# Fitting a nanobody to threonylcarbamoyl-AMP synthase

How do you cover a greasy patch when its rim is crowded with charges? That was the problem posed by this site on threonylcarbamoyl-AMP synthase from Thiotrichales. Its strands offered isoleucine and leucine side chains, but all around lay arginines, aspartates and a glutamate, which are costly to strip of water without supplying a partner.

The target sequence was: MTRWRLACALKHLNSGGVIAYPTEAVYGLGCDPEDDEALERIYALKSRGSEQGVILIAATMRQLDPVLGSVSADTLAQIEATWPGPVTWIVPVAADVFPGAQALDQTLAVRASAHPVAAELCRRFGRPLVSTSANRRGRTPARTAREVSLMLGPSSVDYVLNAPTGGNAGPSEIRDARTGEVLRDVSGHPRGTPDDSTRGVL

The starting binder, a 116-residue nanobody, was: QVQLQESGGGLVQAGGSLRLSCAASGNISSIYVTGWYRQAPGKEREFVAGIGSGTAVYADSVKGRFTISRDNAKNTVYLQMNSLKPEDTAVYYCAALDILWFDIYWGQGTQVTVSS

Co-folded model of the target and the binder:
């Protein structure tokens, strides 16, 4: 019945809805990245502050062409070598490229996901999806459709796409497209901090 | 969890300069991007400048007049504001984005008033 669940999720996305769907490690909240009202609903669901950064996920690098247009050939090769896969890239963009999803420094966090359900959603939707962890601020993100419903409430999102996550233990790696620097490794530690930051009782 | 404290605001004559500071404290190891927004009375908050991995971005209205910089040893971001105009009058807010949860943290703001 995954085909029917996908069709239902797509119906809601195409109507300006907010959905929950599985990704590599956790459930994400998603919407059309060009629908400002849907984005505001996601920010409200995660509450404490009206703004939170998001990731744009896609099925293919081609779906992210508007984001990648000014990236150097060397950087594109580095990006391509990591995708589809659990590596998110921070990419500088023009102000008019998905403006509702941009960070404070006019960048977008983007990933071509290898998760079969997330990728098929993006493929059938025809463009990238917003992705941010399915949790209220300060709470552990949901890893099952049941956990989404229990944590956020049964009417908080328009649809919960019930399928398994990818089983990854932690979040995606994050790299900066401008420098190649790893900003968050697969263990969830920021790069650029001392290797022994856990030694210091700071 | 992260606290941002702005300072350096005040009253200045048109053509003058001010330097704003944003000191970060708390669980700051994951802060990736820090920036400045401003809000004039009766207007929406607008982006001024941001700095991520050493690269600065500026709103068109302040390019060439304002410079954002970071002192990592002090966990402080600065906004040097030169050639100030009355239209720069606003409350200036520091904001920071963490890389772990993509949360945005805001300071309480500092008033800048530019008299003609």
């Amino acid at each position: 019945m995954t085909r029917w669940r996908l069709a239902c999720a797509l119906k809601h996305l195409n109507s300006g809805g907010v959905i929950a769907y599985p990704t590599e490690a956790v459930y994400g909240l998603g919407c059309d990245p060009e629908d400002d009202e849907a984005l505001e609903r996601i920010y409200a669901l995660k509450s404490r502050g009206s703004e939170q950064g998001v990731i744009l996920i896609a099925a293919t690098m081609r779906q992210l062409d508007p984001v990648l247009g000014s990236v150097s050939a060397d950087t594109l090769a580095q990006i391509e070598a990591t995708w589809p896969g659990p590596v998110t890239w921070i990419v500088p963009v023009a102000a008019d490229v998905f403006p509702g999803a941009q960070a404070l420094d006019q960048t977008l966090a983007v990933r071509a996901s290898a998760h079969p359900v997330a990728a098929e959603l993006c493929r059938r939707f025809g463009r990238p999806l917003v992705s941010t962890s399915a949790n209220r601020r300060g709470r552990t993100p949901a890893r099952t459709a049941r956990e989404v419903s229990l944590m956020l409430g049964p009417s908080s999102v328009d649809y919960v796409l019930n399928a398994p996550t990818g089983g990854n233990a932690g979040p995606s790696e994050i790299r900066d497209a401008r420098t190649g620097e790893v900003l968050r490794d697969v263990s969830g530690h920021p790069r650029g901090t001392p290797d022994d930051s856990t030694r210091g009782v700071l | 969890q992260v606290q941002l404290q702005e300072s350096g605001g005040g009253l200045v004559q048109a053509g003058g300069s001010l330097r704003l500071s944003c000191a970060a404290s708390g669980n700051i190891s994951s802060i990736y991007v820090t920036g400045w927004y401003r809000q004039a009375p009766g207007k929406e908050r607008e982006f001024v400048a941001g700095i991520g991995s050493g690269t600065a971005v500026y709103a068109d209205s302040v390019k060439g007049r304002f410079t954002i910089s970071r002192d990592n040893a002090k966990n402080t971001v600065y906004l040097q504001m030169n050639s100030l105009k009355p239209e720069d009058t606003a409350v200036y807010y520091c904001a920071a984005l963490d890389i772990l949860w993509f949360d945005i943290y805001w300071g309480q703001g500092t008033q800048v008033t530019v008299s003609s």

Every structure and every verdict here came from computation, and no affinity was measured. I number each chain sequentially, without an antibody numbering scheme.

At the start, the binder's CDR3 laid Ile99 and Phe102 against the target's strands, while its Val33 and Tyr37 met target Leu104. In each round, a script made substitutions in the best design so far, the incumbent.

## The CDR3 tip and the loop around target Asp105

Upon Leu100Phe in round one, the complex was predicted to form about as readily as before, so the incumbent stayed. Both binder side chains packed against target Arg184 and Gly188, with the ring trading Pro190 for Pro171. The hydrogen bond to target Arg184 survived, plausibly because it used the binder's backbone.

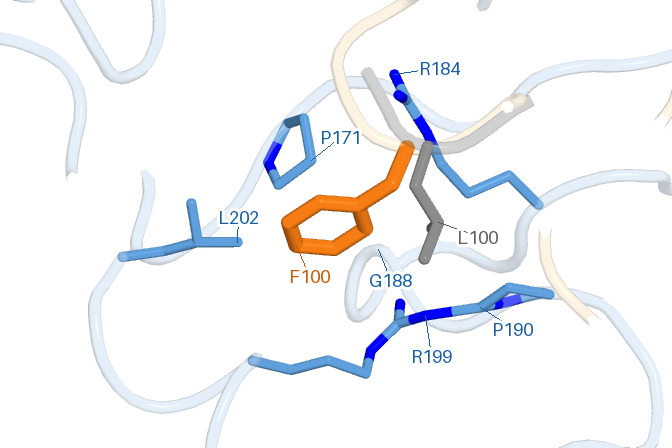
Leu100Phe near target Pro171, Arg184, Gly188 and Pro190, with the old side chain gray, the new one orange and target residues blue. Here and below, any dashes link polar atoms that lie close in one sampled model; some don't hold up in repeat predictions, and the text doesn't count them.

With Val57Ala in place in round two, the target was engaged about as well in the model, and we kept valine. Alanine still reached target Asp105 and Gln106, suggesting that a methyl group sufficed there. The pose shifted, however: binder Trp101 gained target Pro171, while binder Asp103 lost its bonds to target Gln52 and Arg137.

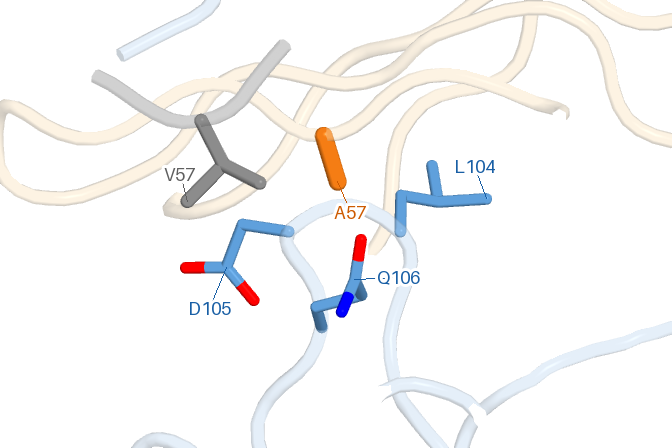
Val57Ala beside target Leu104, Asp105 and Gln106.

If I had to sum up the prediction for round three's Gly52Asp, it'd be "far worse". The binder's glycine had grazed target Asp105, and the variant could not be placed with confidence. A carboxylate there probably brought both crowding and repulsion.

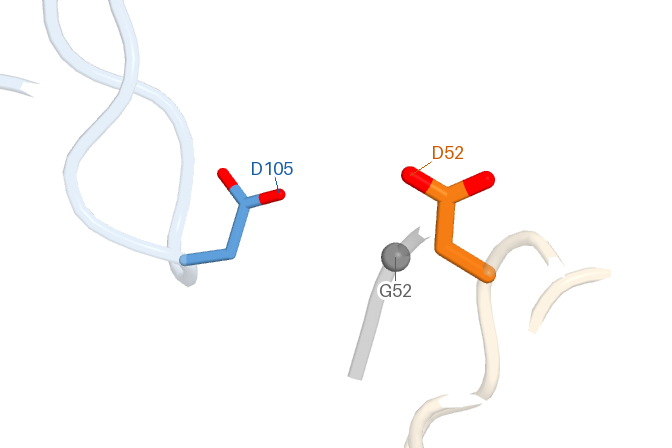
Gly52Asp beside target Asp105.

Our model suggested that Leu97Tyr, in round four, severely hindered recognition. The binder's leucine had only brushed target Gly53, Ala103 and Leu104, yet tyrosine left no reliable complex. Perhaps the space could not take a long, rigid ring.

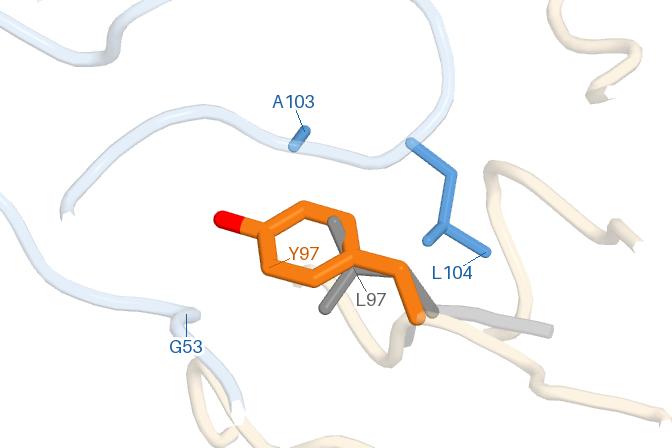
Leu97Tyr near target Gly53, Ala103 and Leu104.

## The strands around target Ile90 and Ile174

With Tyr32His in round five, the binder was predicted to hold the target more tightly, and it became the incumbent. Tyrosine had packed on target Ile90 and Leu183 and hydrogen-bonded to Arg178; histidine kept only Leu183. Binder Ile99 took over target Ile90 and binder Leu97 reached target Gln52, although backbone bonds to target Arg184 and Gly53 disappeared. The smaller ring may have let CDR3 resettle, but the contacts alone did not explain the gain.

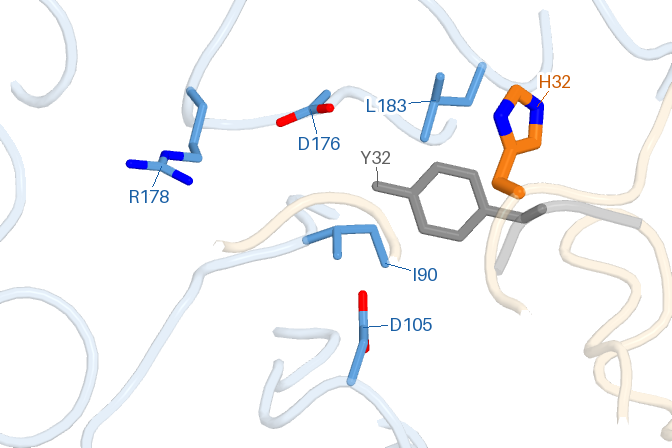
Tyr32His among target Ile90, Asp176, Arg178 and Leu183.

In simulations for round six, the Phe102Met variant was predicted to bind less favorably, and it was dropped. The binder's ring had rested on target Ile55 and Ile174. Methionine lay against Val201 instead, keeping a backbone bond to target Gln52 but not to Arg48. The pose shifted, bringing new bonds from CDR2 to target Arg178 but pulling binder Phe47 off target Leu104. A flexible chain seemed a poor replacement for a broad, flat ring.

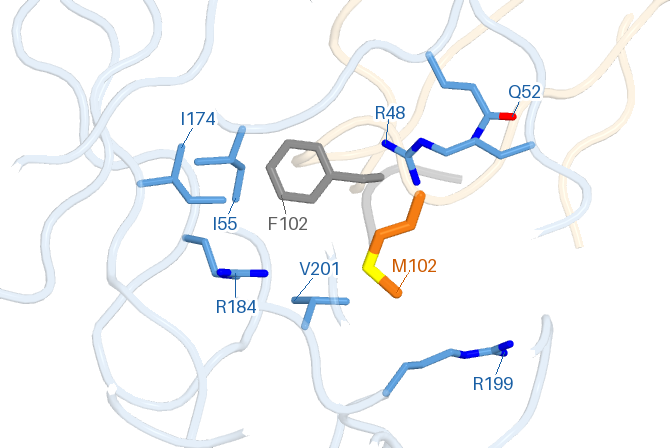
Phe102Met with target Arg48, Gln52, Ile55, Ile174 and Val201.

Upon Val33Ile/Ser53Tyr/Gly54Asp in round seven, the complex was predicted to form much less readily. Binder Val33 had packed on target Leu104 and Asp105, binder Ser53 had skimmed target Asp176 and Arg178, and binder Gly54 had no steady partner. All three grew at once and no trustworthy pose emerged, so I could not single out a culprit.

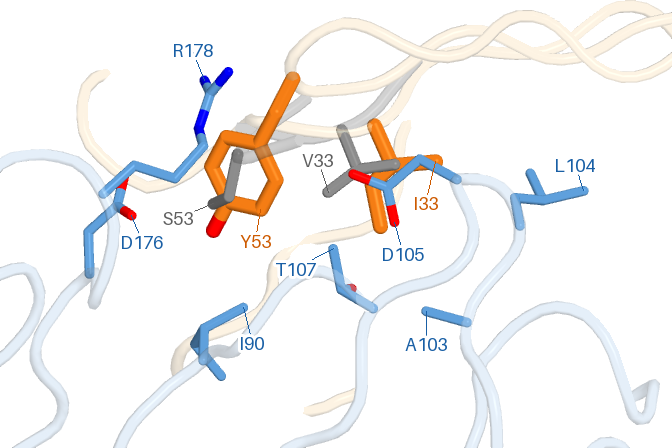
Ser53Tyr and Val33Ile near target Leu104, Asp105, Asp176 and Arg178.

With Ser53His/Trp101Gln in place in round eight, the modelled target was engaged better, and both substitutions went forward. Where serine had hardly made contact, histidine packed on target Ile90, Asp176 and Leu183, hydrogen-bonded to Asp176 and made a backbone bond to Asp105. An imidazole can both fill space and donate a hydrogen bond, which would suit this mixed surface. Meanwhile, glutamine gave up tryptophan's packing on target Arg199 and just grazed Arg48, and binder Asp103 switched its salt bridge from target Arg199 to Arg137. The credit belonged to the pair.

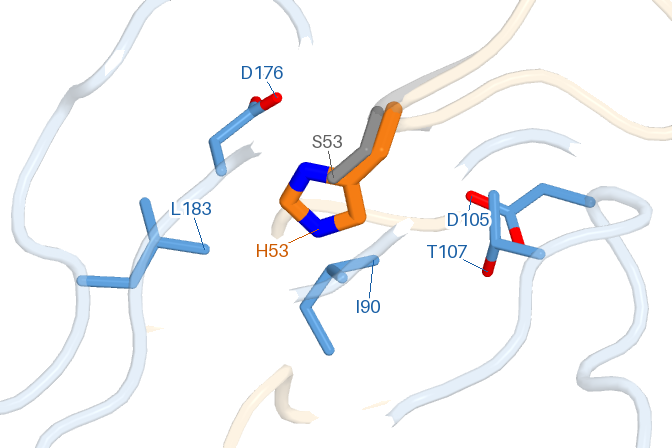
Ser53His among target Ile90, Asp105, Asp176 and Leu183.

In a word, the prediction for Phe102Met, tried on the new incumbent in round nine, was "worse". This time the binder's ring had been packing on target Thr198, and methionine exchanged that for a backbone bond to target Gln52. The ring's partners varied between models, so I inferred that its packing surface mattered more than any particular neighbor.

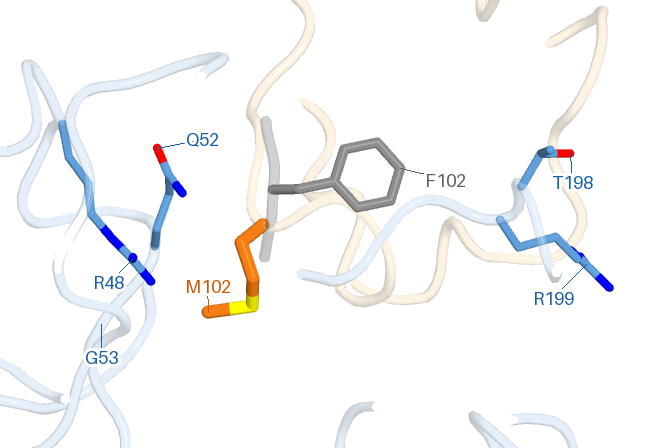
Phe102Met near target Arg48, Gln52 and Thr198.

## CDR2 beside target Arg178, and CDR3 along the rim

Our model suggested that round ten's Gly54Ala/Leu100Ala/Phe102Ile badly impaired recognition. Binder Gly54 had made a backbone bond to target Arg178, binder Leu100 had lightly touched target Arg184, and binder Phe102 had lain on target Thr198. The variant found no dependable pose. Losing the ring fitted the earlier rounds, but either alanine could have contributed.

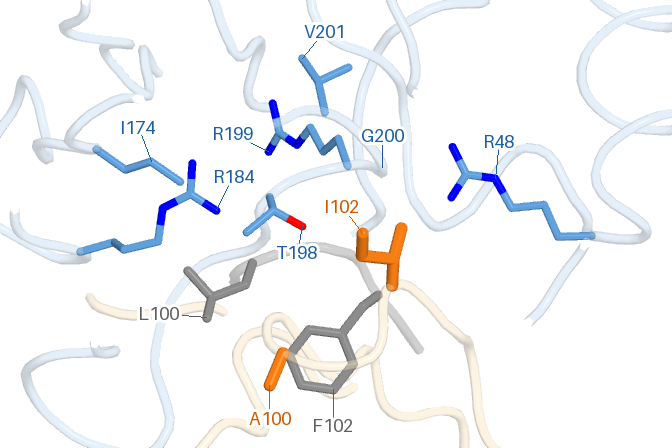
Phe102Ile and Leu100Ala near target Ile174, Arg184 and Thr198.

With Thr55Ile in round eleven, the binder was predicted to grip far less tightly. Its threonine had made only glancing contact with target Asp105 and Arg178, and the isoleucine variant could not be confidently positioned. Such slight contacts did not account for so large an effect.

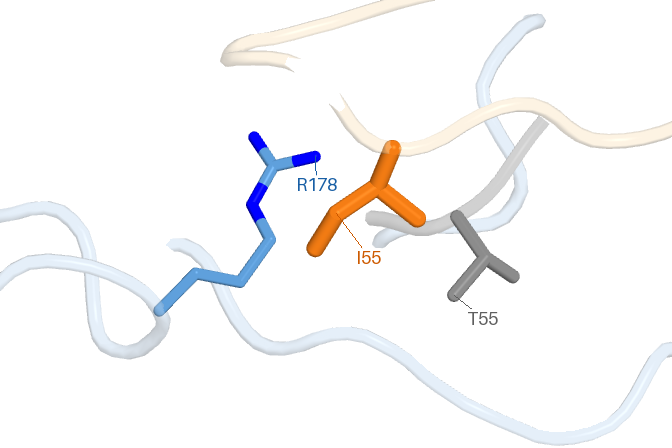
Thr55Ile beside target Arg178.

In simulations for round twelve, the Gly50Phe/Gly54Ser variant was computed to bind far less favorably, with no convincing pose. Binder Gly50 had just reached target Leu104, and binder Gly54 had offered its backbone to target Arg178. A ring might have crowded the leucine, or serine might have strained a turn that relied on glycine's flexibility.

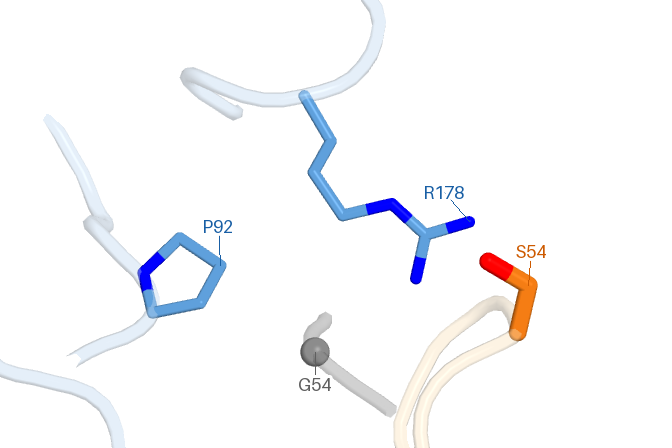
Gly54Ser near target Pro92 and Arg178, with the variant laid onto the earlier design's pose.

Upon Val33Pro/Leu100Glu/Gln101Thr in round thirteen, the computed complex formed much less readily, and its geometry was uncertain. Binder Val33 had sat against target Leu104 and Asp105, while binder Leu100 and Gln101 had only brushed target Arg184 and Arg48, respectively. Proline can disrupt a strand and glutamate is costly to bury, but this round could not separate the causes.

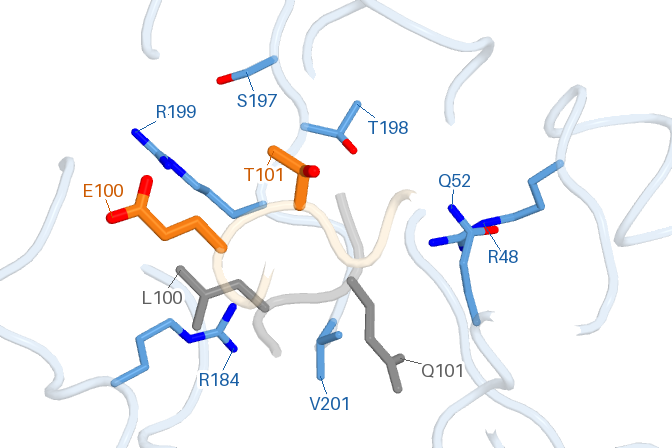
Gln101Thr and Leu100Glu near target Arg48, Arg184 and Ser197, with the variant laid onto the earlier design's pose.

With Gln101Thr alone in place in round fourteen, predicted engagement matched the incumbent's, and glutamine stayed. A faint contact with target Arg48 became a faint one with Val201. Binder Leu100 regained its backbone bond to target Arg184, while binder Leu97 came off target Glu51 and Leu104. This pointed to the other two substitutions as the likelier trouble in round thirteen.

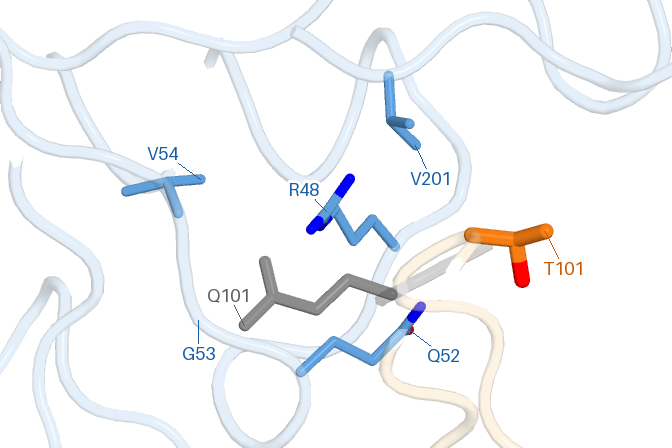
Gln101Thr near target Arg48, Gln52 and Val201.

My one-word summary of the prediction for round fifteen's Thr55Ile/Leu100Met/Ile104Val would be "better", and all three entered the incumbent. Methionine packed along target Arg184 and bonded to it through the backbone, where leucine had scarcely touched; an unbranched chain may lie well against arginine's hydrocarbon stem. Binder Val104 kept isoleucine's contact with target Glu51 and added a backbone bond to target Arg137. Binder His53 traded target Ile90 and Asp105 for Arg178, and CDR3 gained contacts with target Gln52.

Binder Ile55 merely grazed target Arg178. That same substitution had fared very badly alone, so its effect apparently depended on its companions, and none of the three could claim the gain individually.

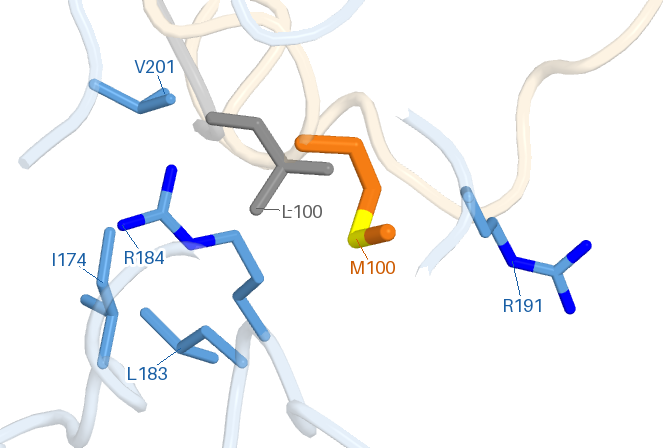
Leu100Met near target Ile174, Leu183 and Arg184.

Our model suggested that His53Ser/Gln101Asp, in round sixteen, greatly hindered recognition. Serine kept the hydrogen bond to target Asp176 but lost histidine's packing on Asp176 and Arg178. Glutamine had by now been hydrogen-bonding to target Ser197, whereas aspartate made a backbone bond to target Arg48. The pose shifted, and binder Phe47 and Leu97 left target Leu104. Lost packing was a plausible cause, though either substitution could have triggered it.

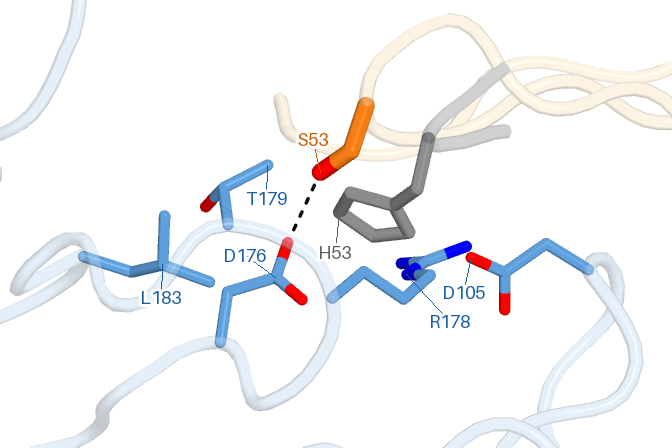
His53Ser among target Asp176, Arg178 and Leu183.

## The binder face over target Leu104

With Thr34Glu in round seventeen, the binder was expected to bind much more weakly. Its threonine had lain at the edge of target Leu104, and glutamate yielded no credible pose. A charge was probably unwelcome so near that hydrophobic contact.

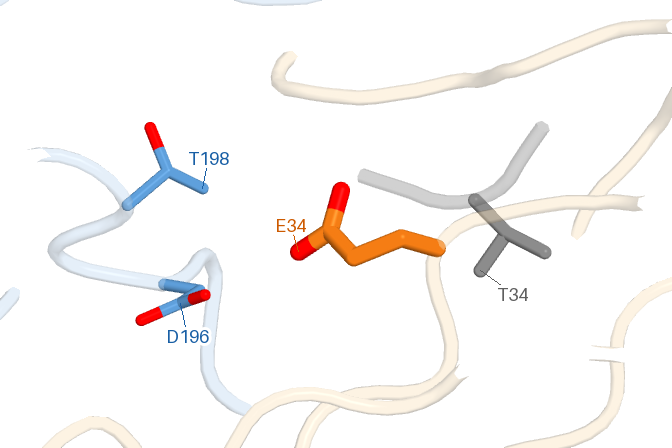
Thr34Glu with target Asp196 and Thr198.

In simulations for round eighteen, the Gly50Lys/His53Lys/Tyr105Asn variant was predicted to bind far less favorably. Replacing a glycine that had grazed target Leu104, binder Lys50 formed a salt bridge with target Asp105 but also approached the like charge of Arg178. Binder Lys53 abandoned target Asp176 and Arg178 for a backbone bond to Glu181. Binder Asn105 brushed target Arg137, where tyrosine had lacked a steady partner. In the shifted pose, binder Val33 left target Leu104 and Asp105, and binder His32 left target Leu183. The new salt bridge apparently could not repay those losses.

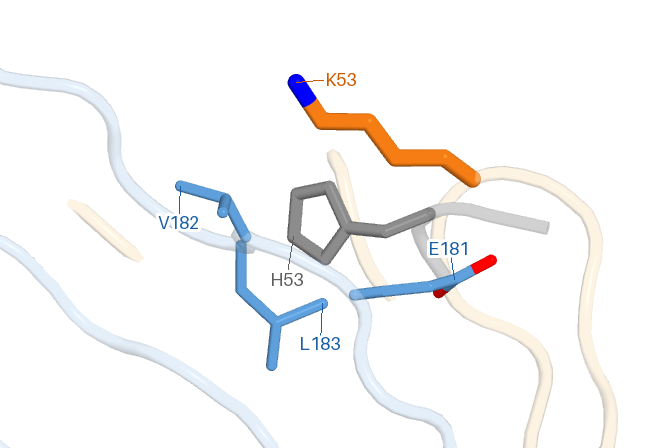
His53Lys near target Glu181, Val182 and Leu183, with the old binder laid onto the new pose.

## What this target wants

The best design overall came from round fifteen and carried Tyr32His/Ser53His/Thr55Ile/Leu100Met/Trp101Gln/Ile104Val. It was predicted to bind far better than the starting nanobody, with a confidently modelled interface.

Its sequence was: QVQLQESGGGLVQAGGSLRLSCAASGNISSIHVTGWYRQAPGKEREFVAGIGHGIAVYADSVKGRFTISRDNAKNTVYLQMNSLKPEDTAVYYCAALDIMQFDVYWGQGTQVTVSS

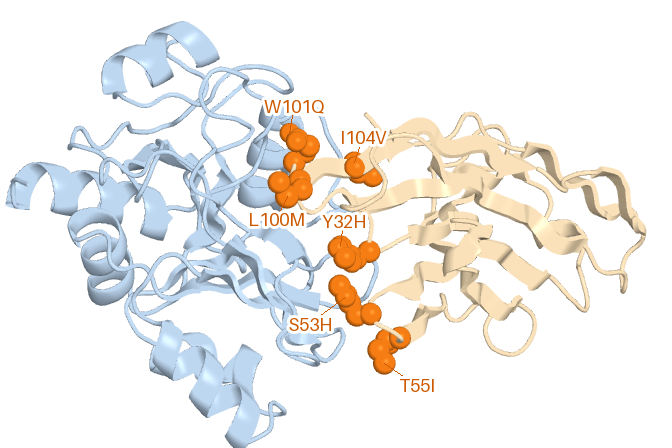
The whole final complex, with the target pale blue, the binder pale orange and side chains that differ from the start shown as orange spheres.

The predictions favored a hydrophobic center with an aromatic ring at binder position 102, which finally contacted target Val54, Ile55, Ala109, Ile174 and Val201. Binder Ile99 covered target Ile174 and Leu183, and at binder position 32 histidine outperformed tyrosine beside that same leucine. Target Leu104 was enclosed by binder Val33, Tyr37, Phe47 and Leu97.

At the rim, the favored design combined packing with polar partners. Binder His53 met target Asp176 and Arg178, binder Met100 lay along target Arg184, and binder Gln101 bonded to target Ser197, although these residues arrived in groups. Binder Asp103 paired with target Arg137, and binder Arg45 with target Glu51. Binder positions 57, 100 and 101 each tolerated an alternative: alanine, phenylalanine and threonine, respectively.

The predictions argued against acidic side chains at binder positions 34 and 52, tyrosine at 97, methionine at 102, and isoleucine at 55 on its own. Every variant that replaced binder Gly50 or Gly54 also fared much worse, though always alongside other substitutions. Overall, they favored keeping the CDR2 glycines and the hydrophobic packing intact, with polar contacts fitted around them.